Side-chain swaps in a minibinder against a Pseudomonas DUF3509 protein

The target was a DUF3509 domain-containing protein from Pseudomonas: MNLLLKSLTRTFQGIYNVNTERQPDRLTIVCEDLDGNVIAVRVFSDGQLRNRLLVMQVMLDLERSLLRARESLCSQSKPAPDNPCA

The starting design was an 87-residue minibinder: QPPISFFEVFKYLGKENPDLQPEVKEFLKGIQEIIESFGPGEDEEELDRKLEAYMSEHGQEFFDKLDEFPDEELDAILDQVEQQLQQ

Predicted structure:
Amino acid sequence: MNLLLKSLTRTFQGIYNVNTERQPDRLTIVCEDLDGNVIAVRVFSDGQLRNRLLVMQVMLDLERSLLRARESLCSQSKPAPDNPCA
Amino acid sequence: QPPISFFEVFKYLGKENPDLQPEVKEFLKGIQEIIESFGPGEDEEELDRKLEAYMSEHGQEFFDKLDEFPDEELDAILDQVEQQLQQ
């Protein structure tokens, strides 16, 4: 789990904040834009966290969702020669 | 600045850990072969489908192995992946 969270945080640094909230019975992952708007939420119970394949599938889906959201931002940028995704 | 995908991290782990069990090595090699079978931006939905199927079939031992790494080693791995992607 920690590697996946660190990878997401680094991939979207400067674009989205990836935060975790650990509670006694669950782990919540909240992804926000820089303005504080929540763009994705994922919640794992302790039972779900023991299922490595489920965790990986959910984290892959979250990564893809964030990548698509970033591409949408790039598509809305003006067509300058700059690299707006950075 | 290409993004760090989970699969780039998996490739790095395979290169830097020659003592991995044969099943883990085959898993990482399979991931690399699936990625390399598609060109950049080519048929991304089919690529995702193949990677998910492959992960579901073969990934359990590899994911168990990932949980053995302490946070400091995970940070070092990600630092190396970022350096390789940027160079």
């Amino acid at each position: 789990m920690n590697l996946l969270l660190k990878s997401l945080t680094r991939t979207f640094q400067g674009i989205y904040n990836v935060n975790t909230e650990r509670q006694p019975d669950r782990l919540t992952i909240v992804c926000e834009d820089l303005d504080g708007n929540v763009i994705a939420v994922r919640v794992f119970s302790d039972g779900q966290l023991r299922n490595r394949l489920l965790v990986m599938q959910v984290m892959l889906d979250l990564e893809r969702s964030l990548l698509r959201a970033r591409e949408s931002l790039c598509s809305q940028s003006k067509p300058a020669p700059d690299n707006p995704c950075a | 600045q290409p993004p760090i995908s989970f699969f780039e991290v998996f490739k790095y782990l395979g290169k830097e850990n020659p003592d991995l069990q044969p099943e883990v090595k085959e898993f990482l090699k399979g991931i690399q072969e699936i990625i390399e079978s598609f060109g950049p931006g080519e048929d991304e939905e089919e690529l995702d489908r193949k990677l998910e199927a492959y992960m579901s079939e073969h990934g359990q031992e590899f994911f168990d192995k990932l949980d053995e790494f302490p946070d400091e080693e995970l940070d070092a791995i990600l630092d190396q992946v970022e350096q390789q992607l940027q160079q």

The site on the target was mostly helical and drew on two stretches, M1 to T11 and R52 to R70. It mixed hydrophobic residues, including L3, L4, L8, L53, M56, M59 and L60, with polar and charged ones such as K6, R10, Q57, E63 and R64.

All structures and effects on binding were predicted by a model, not measured. Each step altered the best design so far, called the reference. Initially this was the starting design, which the model could not place reliably on the target.

The first step combined E52->D in binder helix 3 with F63->L in helix 4, and made binding more likely by the model. The binder now settled into position, with D52 forming a salt bridge to target R64 and L63 resting against target R52, L53 and M56. Leucine plausibly suited that largely greasy patch, though either swap could have driven the gain. Both were kept.

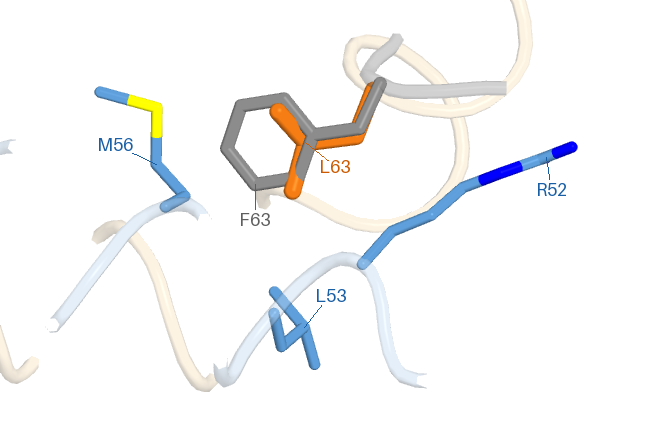
Binder F63->L, with the old side chain in gray, the new one in orange and target R52, L53 and M56 in blue. Only one of the repeated predictions is pictured each time, with dashes for its possible hydrogen bonds; the text goes by what most predictions agree on, which may be fewer bonds.

Next came F6->Y and F7->D in helix 1, which the model judged far less likely to bind. Binder F6 had nestled among target L4, S7, L8, M56, M59, L60 and E63, while F7 lay against target L60. Afterwards no dependable placement remained. Bringing a hydroxyl and a charge to a hydrophobic surface was probably costly, since both prefer water.

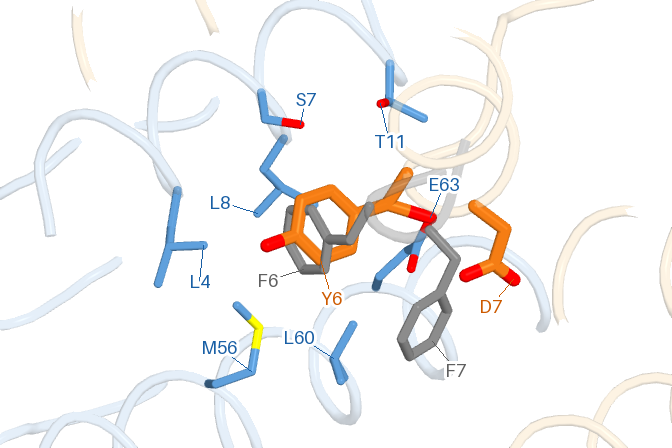
Binder F6->Y and F7->D near target L4, L8, M56, L60 and E63.

F6->I alone lowered the predicted chance of binding. Isoleucine retained only target L4 and L60 from the ring's former neighbours, although binder D71 gained contact with target K6. Being hydrophobic was apparently not enough: a smaller, branched side chain could not cover the same surface.

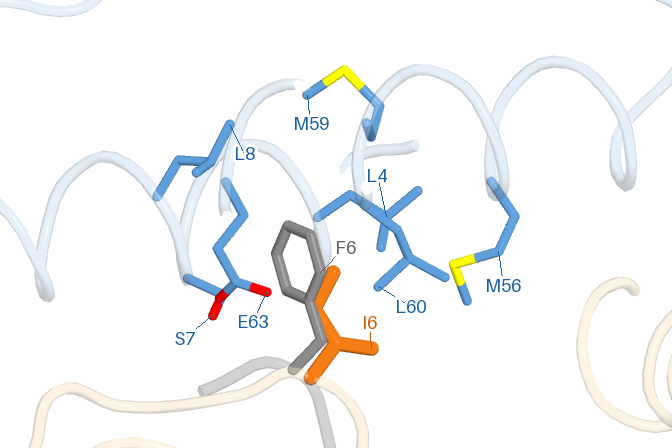
Binder F6->I among target L4, S7, L8, M56, M59, L60 and E63.

With P3->Y, in the binder's opening loop, the model found binding less likely. Proline had only grazed target T11, L67 and R70, yet the tyrosine variant had no reliable position. Such light contacts did not explain the result.

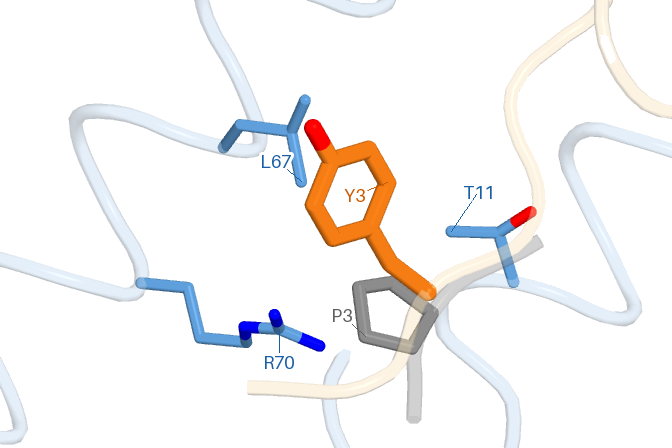
Binder P3->Y beside target T11, L67 and R70.

Pairing D52->Q with D71->S, in helix 5, reduced the modelled likelihood of binding. Binder D52 had bridged to target R64, and binder D71 had hydrogen-bonded to target N2. Without them the placement became uncertain. Removing acids from beside a site rich in basic residues may have hurt, but the two effects could not be separated.

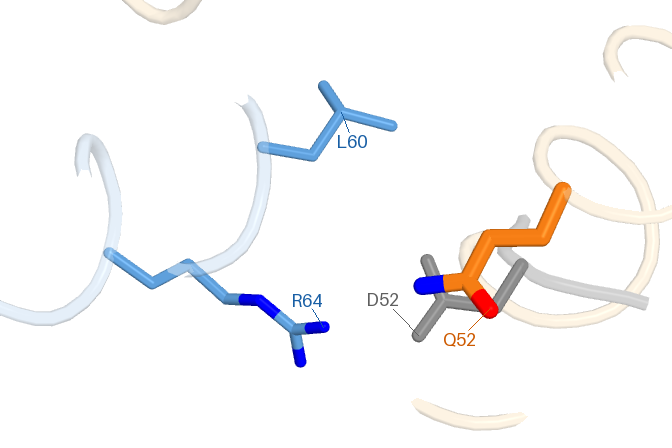
Binder D52->Q near target L60 and R64.

The swaps I4->P, F6->I and L78->I left the design far less likely to bind, by the model. The backbone of binder I4 had hydrogen-bonded to target T11, and L78 in helix 5 had lain across target L3, K6, S7 and R10. The variant gave no trustworthy arrangement. Proline restricts the backbone and lacks an amide hydrogen, so it may have added to the cost already seen for F6->I.

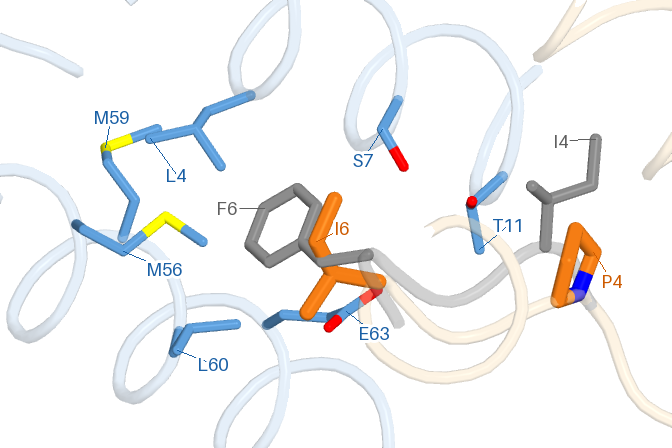
Binder F6->I and I4->P near target L4, S7, T11, L60 and E63.

L74->V, in helix 5, raised the predicted chance of binding. Leucine had touched target L3, whereas valine met both L3 and K6. Elsewhere, binder I4 settled against target R10 and T11, and binder E44 formed a salt bridge with target R64, while binder F6, F7 and D48 lost touch with target M56, L60 and R64, respectively. The shorter side chain seemingly let the whole binder reseat itself. This design became the reference.

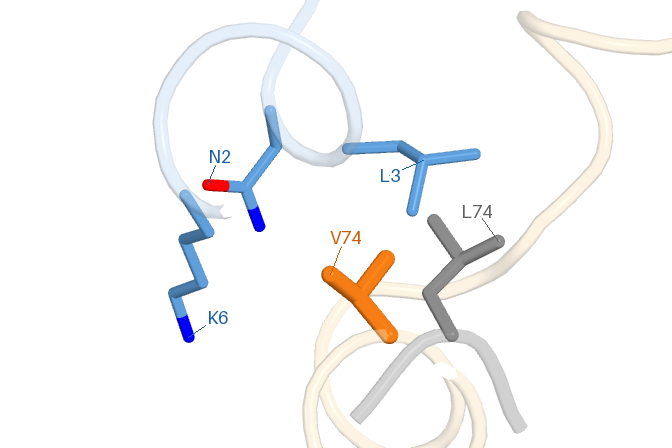
Binder L74->V beside target N2, L3 and K6.

After E16->Q, D52->S and D64->A, the model rated binding more likely. Binder position 16, in helix 1, had no lasting target contact in either form. Position 52, which by now leaned on target Q57, only brushed it as serine, and position 64 in helix 4 skimmed target R52 as before. The bridge from binder E44 to target R68 disappeared. Each swap removed a negative charge, but the contacts offered no clear reason for the gain. All three were carried forward.

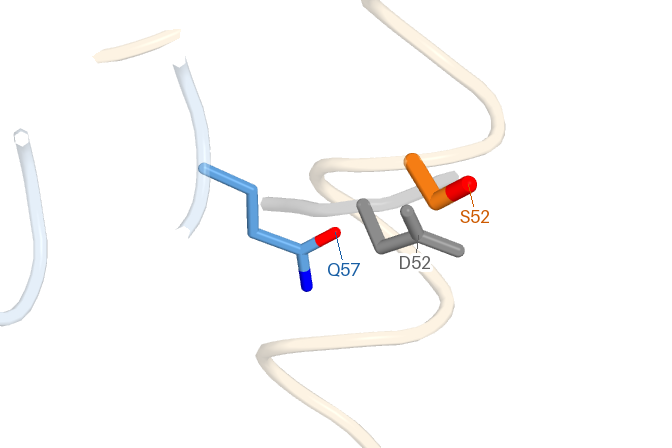
Binder D52->S next to target Q57.

M55->Q together with V74->A sharply cut the modelled chance of binding. In helix 3, methionine had covered target L53, M56 and Q57, but glutamine reached only L53, and binder D48 lost its backbone hydrogen bond with target Q57. Alanine still met target L3 and K6. Both swaps removed hydrophobic surface, which new contacts at target K6, R52 and L53 apparently could not replace.

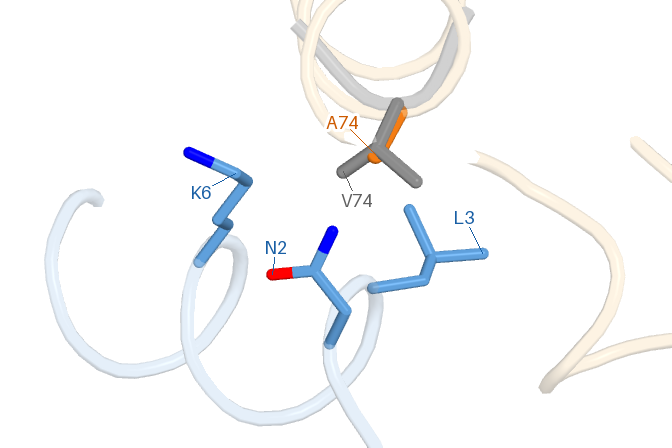
Binder V74->A beside target N2, L3 and K6.

The helix 3 swaps L47->A and S52->A gave a design the model considered less likely to bind. Binder position 47 lost a faint contact with target R64, and position 52 still grazed target Q57. So little changed at the interface that the cause was unclear, though leucine may have supported the binder's own fold.

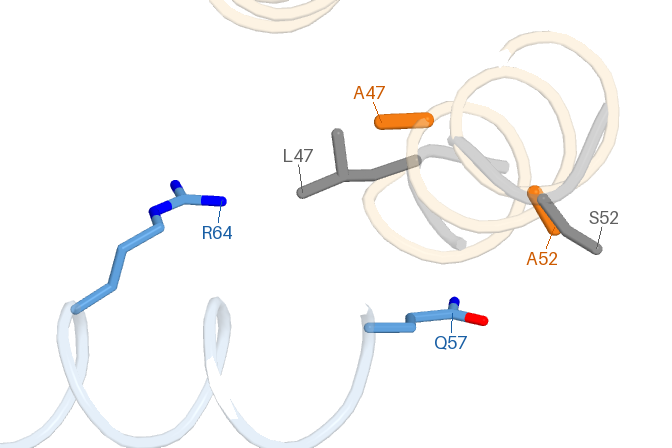
Binder S52->A and L47->A near target Q57 and R64.

P3->R with D48->S improved the predicted odds of binding. Proline no longer had a steady partner, and arginine sat near target R70, normally an unfavorable meeting of like charges. Serine, in helix 3, kept a hydrogen bond to target Q57 but not the backbone one. Binder E44 gained a salt bridge to target R64, while binder D75 lost one to target R10. The benefit may have come from this reshuffling of charge pairs, and both swaps entered the reference.

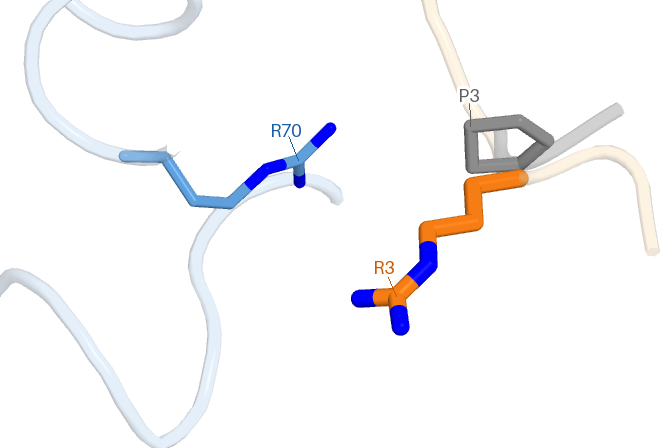
Binder P3->R near target R70.

L78->I left the modelled likelihood of binding essentially unchanged. Isoleucine lay on target L3, K6, S7 and R10 just as leucine had, suggesting that this surface accepted either shape at the same size. The reference kept leucine.

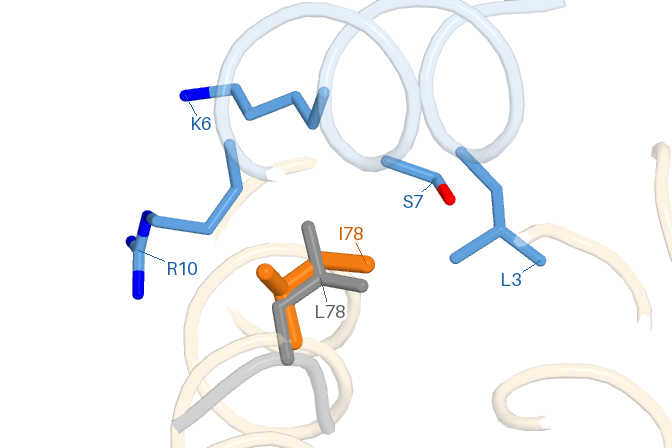
Binder L78->I against target L3, K6, S7 and R10.

With L63->T and V74->F, binding became far less likely by the model. Binder L63 had rested on target M56, and binder V74 on target L3 and K6, but the variant could not be placed with confidence. Threonine may have been too short and polar, or phenylalanine too bulky where trimming leucine had helped.

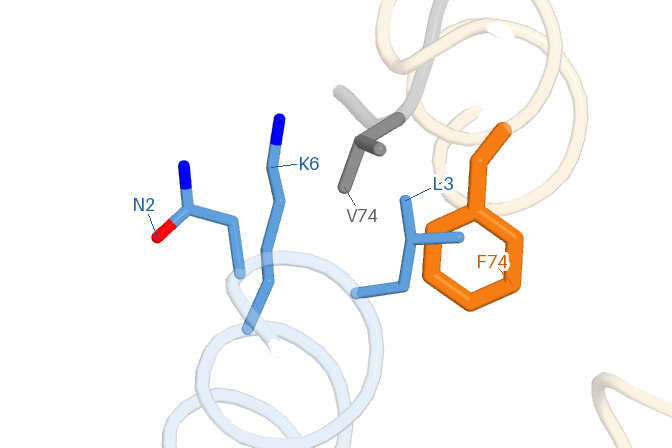
Binder V74->F beside target N2, L3 and K6.

L13->I and M55->F together lowered the predicted odds of binding. Binder position 13, in helix 1, stayed at the fringe of target L3. The ring at 55 kept target M56 and Q57 and added L53 and L60. Touching more of the target did not ensure a better fit, perhaps because a rigid ring adapts less readily than methionine, although L13->I could also have been responsible.

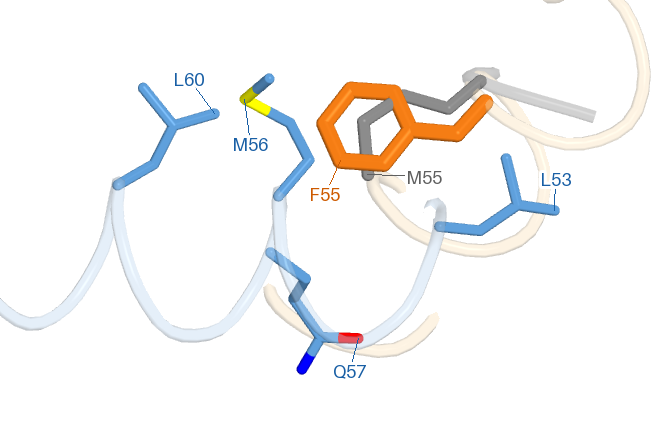
Binder M55->F against target L53, M56, Q57 and L60.

A step combining S5->T, F6->I and Y54->H was judged far less likely to bind by the model. In the opening loop, threonine pressed on target E63, which serine had merely brushed, and position 54 in helix 3 had no steady partner either way. Isoleucine lost the ring's contacts with target S7 and L8, making it the likeliest cause given its earlier showing alone.

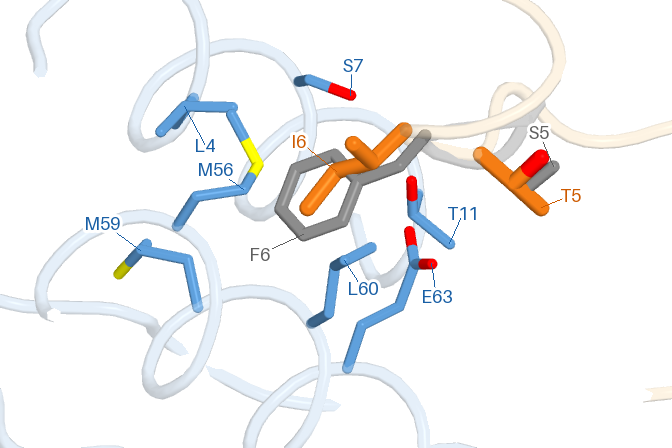
Binder F6->I and S5->T near target L4, S7, T11, L60 and E63.

F6->I by itself, now on the updated reference, caused a large drop in the predicted chance of binding. It held on to target L4, M59, L60 and E63, including the backbone hydrogen bond to E63, but let go of S7 and L8. A restored salt bridge from binder D75 to target R10 did not compensate, which again pointed to the ring's reach.

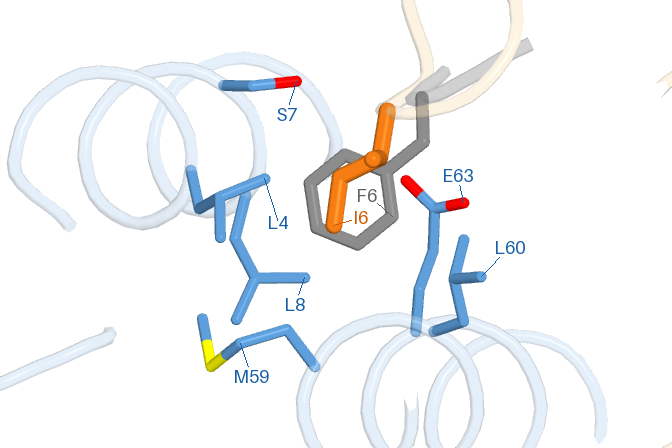
Binder F6->I among target L4, S7, L8, M59, L60 and E63.

When Q1->N accompanied F6->I, the model found binding much less likely. Neither residue at the binder's tip engaged the target steadily, while isoleucine gave up target S7, L8 and M59. Binder F7 and M55 picked up target L60, apparently a poor substitute.

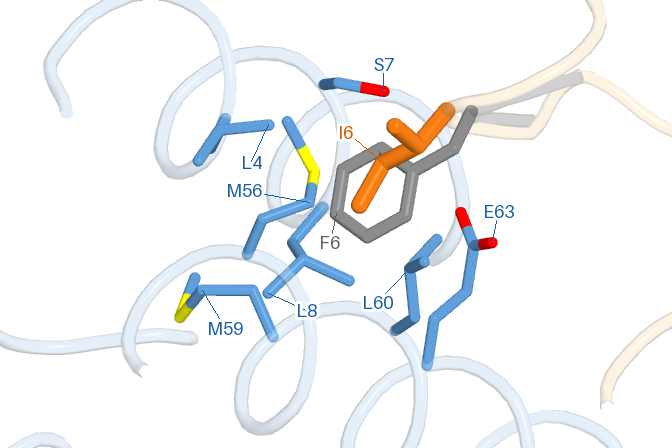
Binder F6->I with target L4, S7, L8, M56, M59, L60 and E63.

F6->I with the loop swap F38->L also made predicted binding far less likely. Binder position 38 skimmed target R64 in both forms, but binder E44 lost its salt bridge to that arginine. Isoleucine again missed target S7 and L8, which probably accounted for much of the decline.

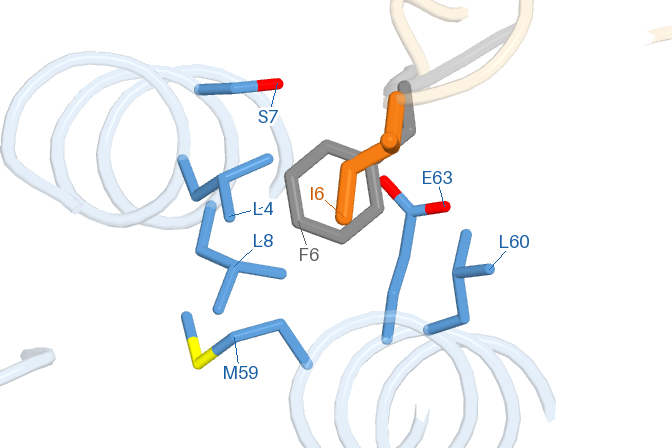
Binder F6->I beside target L4, S7, L8, M59, L60 and E63.

The best design overall carried P3->R, D48->S, E52->S (by way of D), E16->Q, F63->L, D64->A and L74->V. By the model it was far more likely to bind than the start, and its interface was predicted with confidence. Its sequence was: QPRISFFEVFKYLGKQNPDLQPEVKEFLKGIQEIIESFGPGEDEEELSRKLSAYMSEHGQEFLAKLDEFPDEEVDAILDQVEQQLQQ

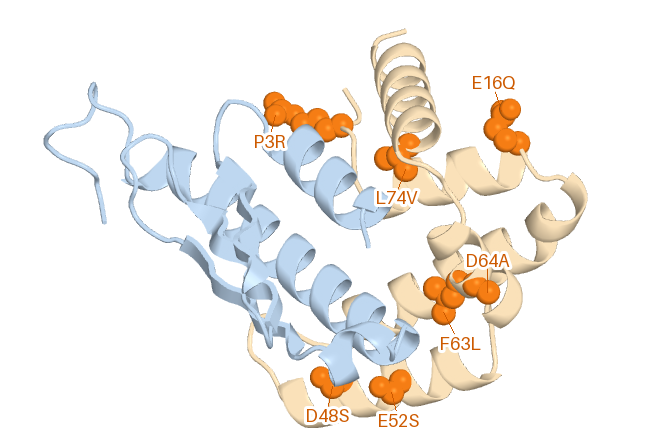
The final complex, with the target in pale blue, the binder in pale orange and side chains that differ from the start as orange spheres.

Against this target, the predictions most clearly favored phenylalanine at binder position 6, spanning target L4, S7, L8, M59, L60 and E63. Around it they favored hydrophobic side chains: binder F10, M55 and L63 on target M56, and binder V9, F69, a compact V74 and leucine or isoleucine at 78 on target L3. Polar contacts completed the preferred interface, with the binder's acidic E44 paired to target R64, D75 to target K6, and D79 and E82 to target R10. Binder S48, D71 and the I4 backbone hydrogen-bonded to target Q57, N2 and T11, respectively.

The predictions argued most firmly against isoleucine at binder position 6. On the weaker evidence of combined swaps, they also disfavored added polarity at 6, 7, 55 or 63, proline at 4, an aromatic ring at 55, and either a tiny or a bulky side chain at 74.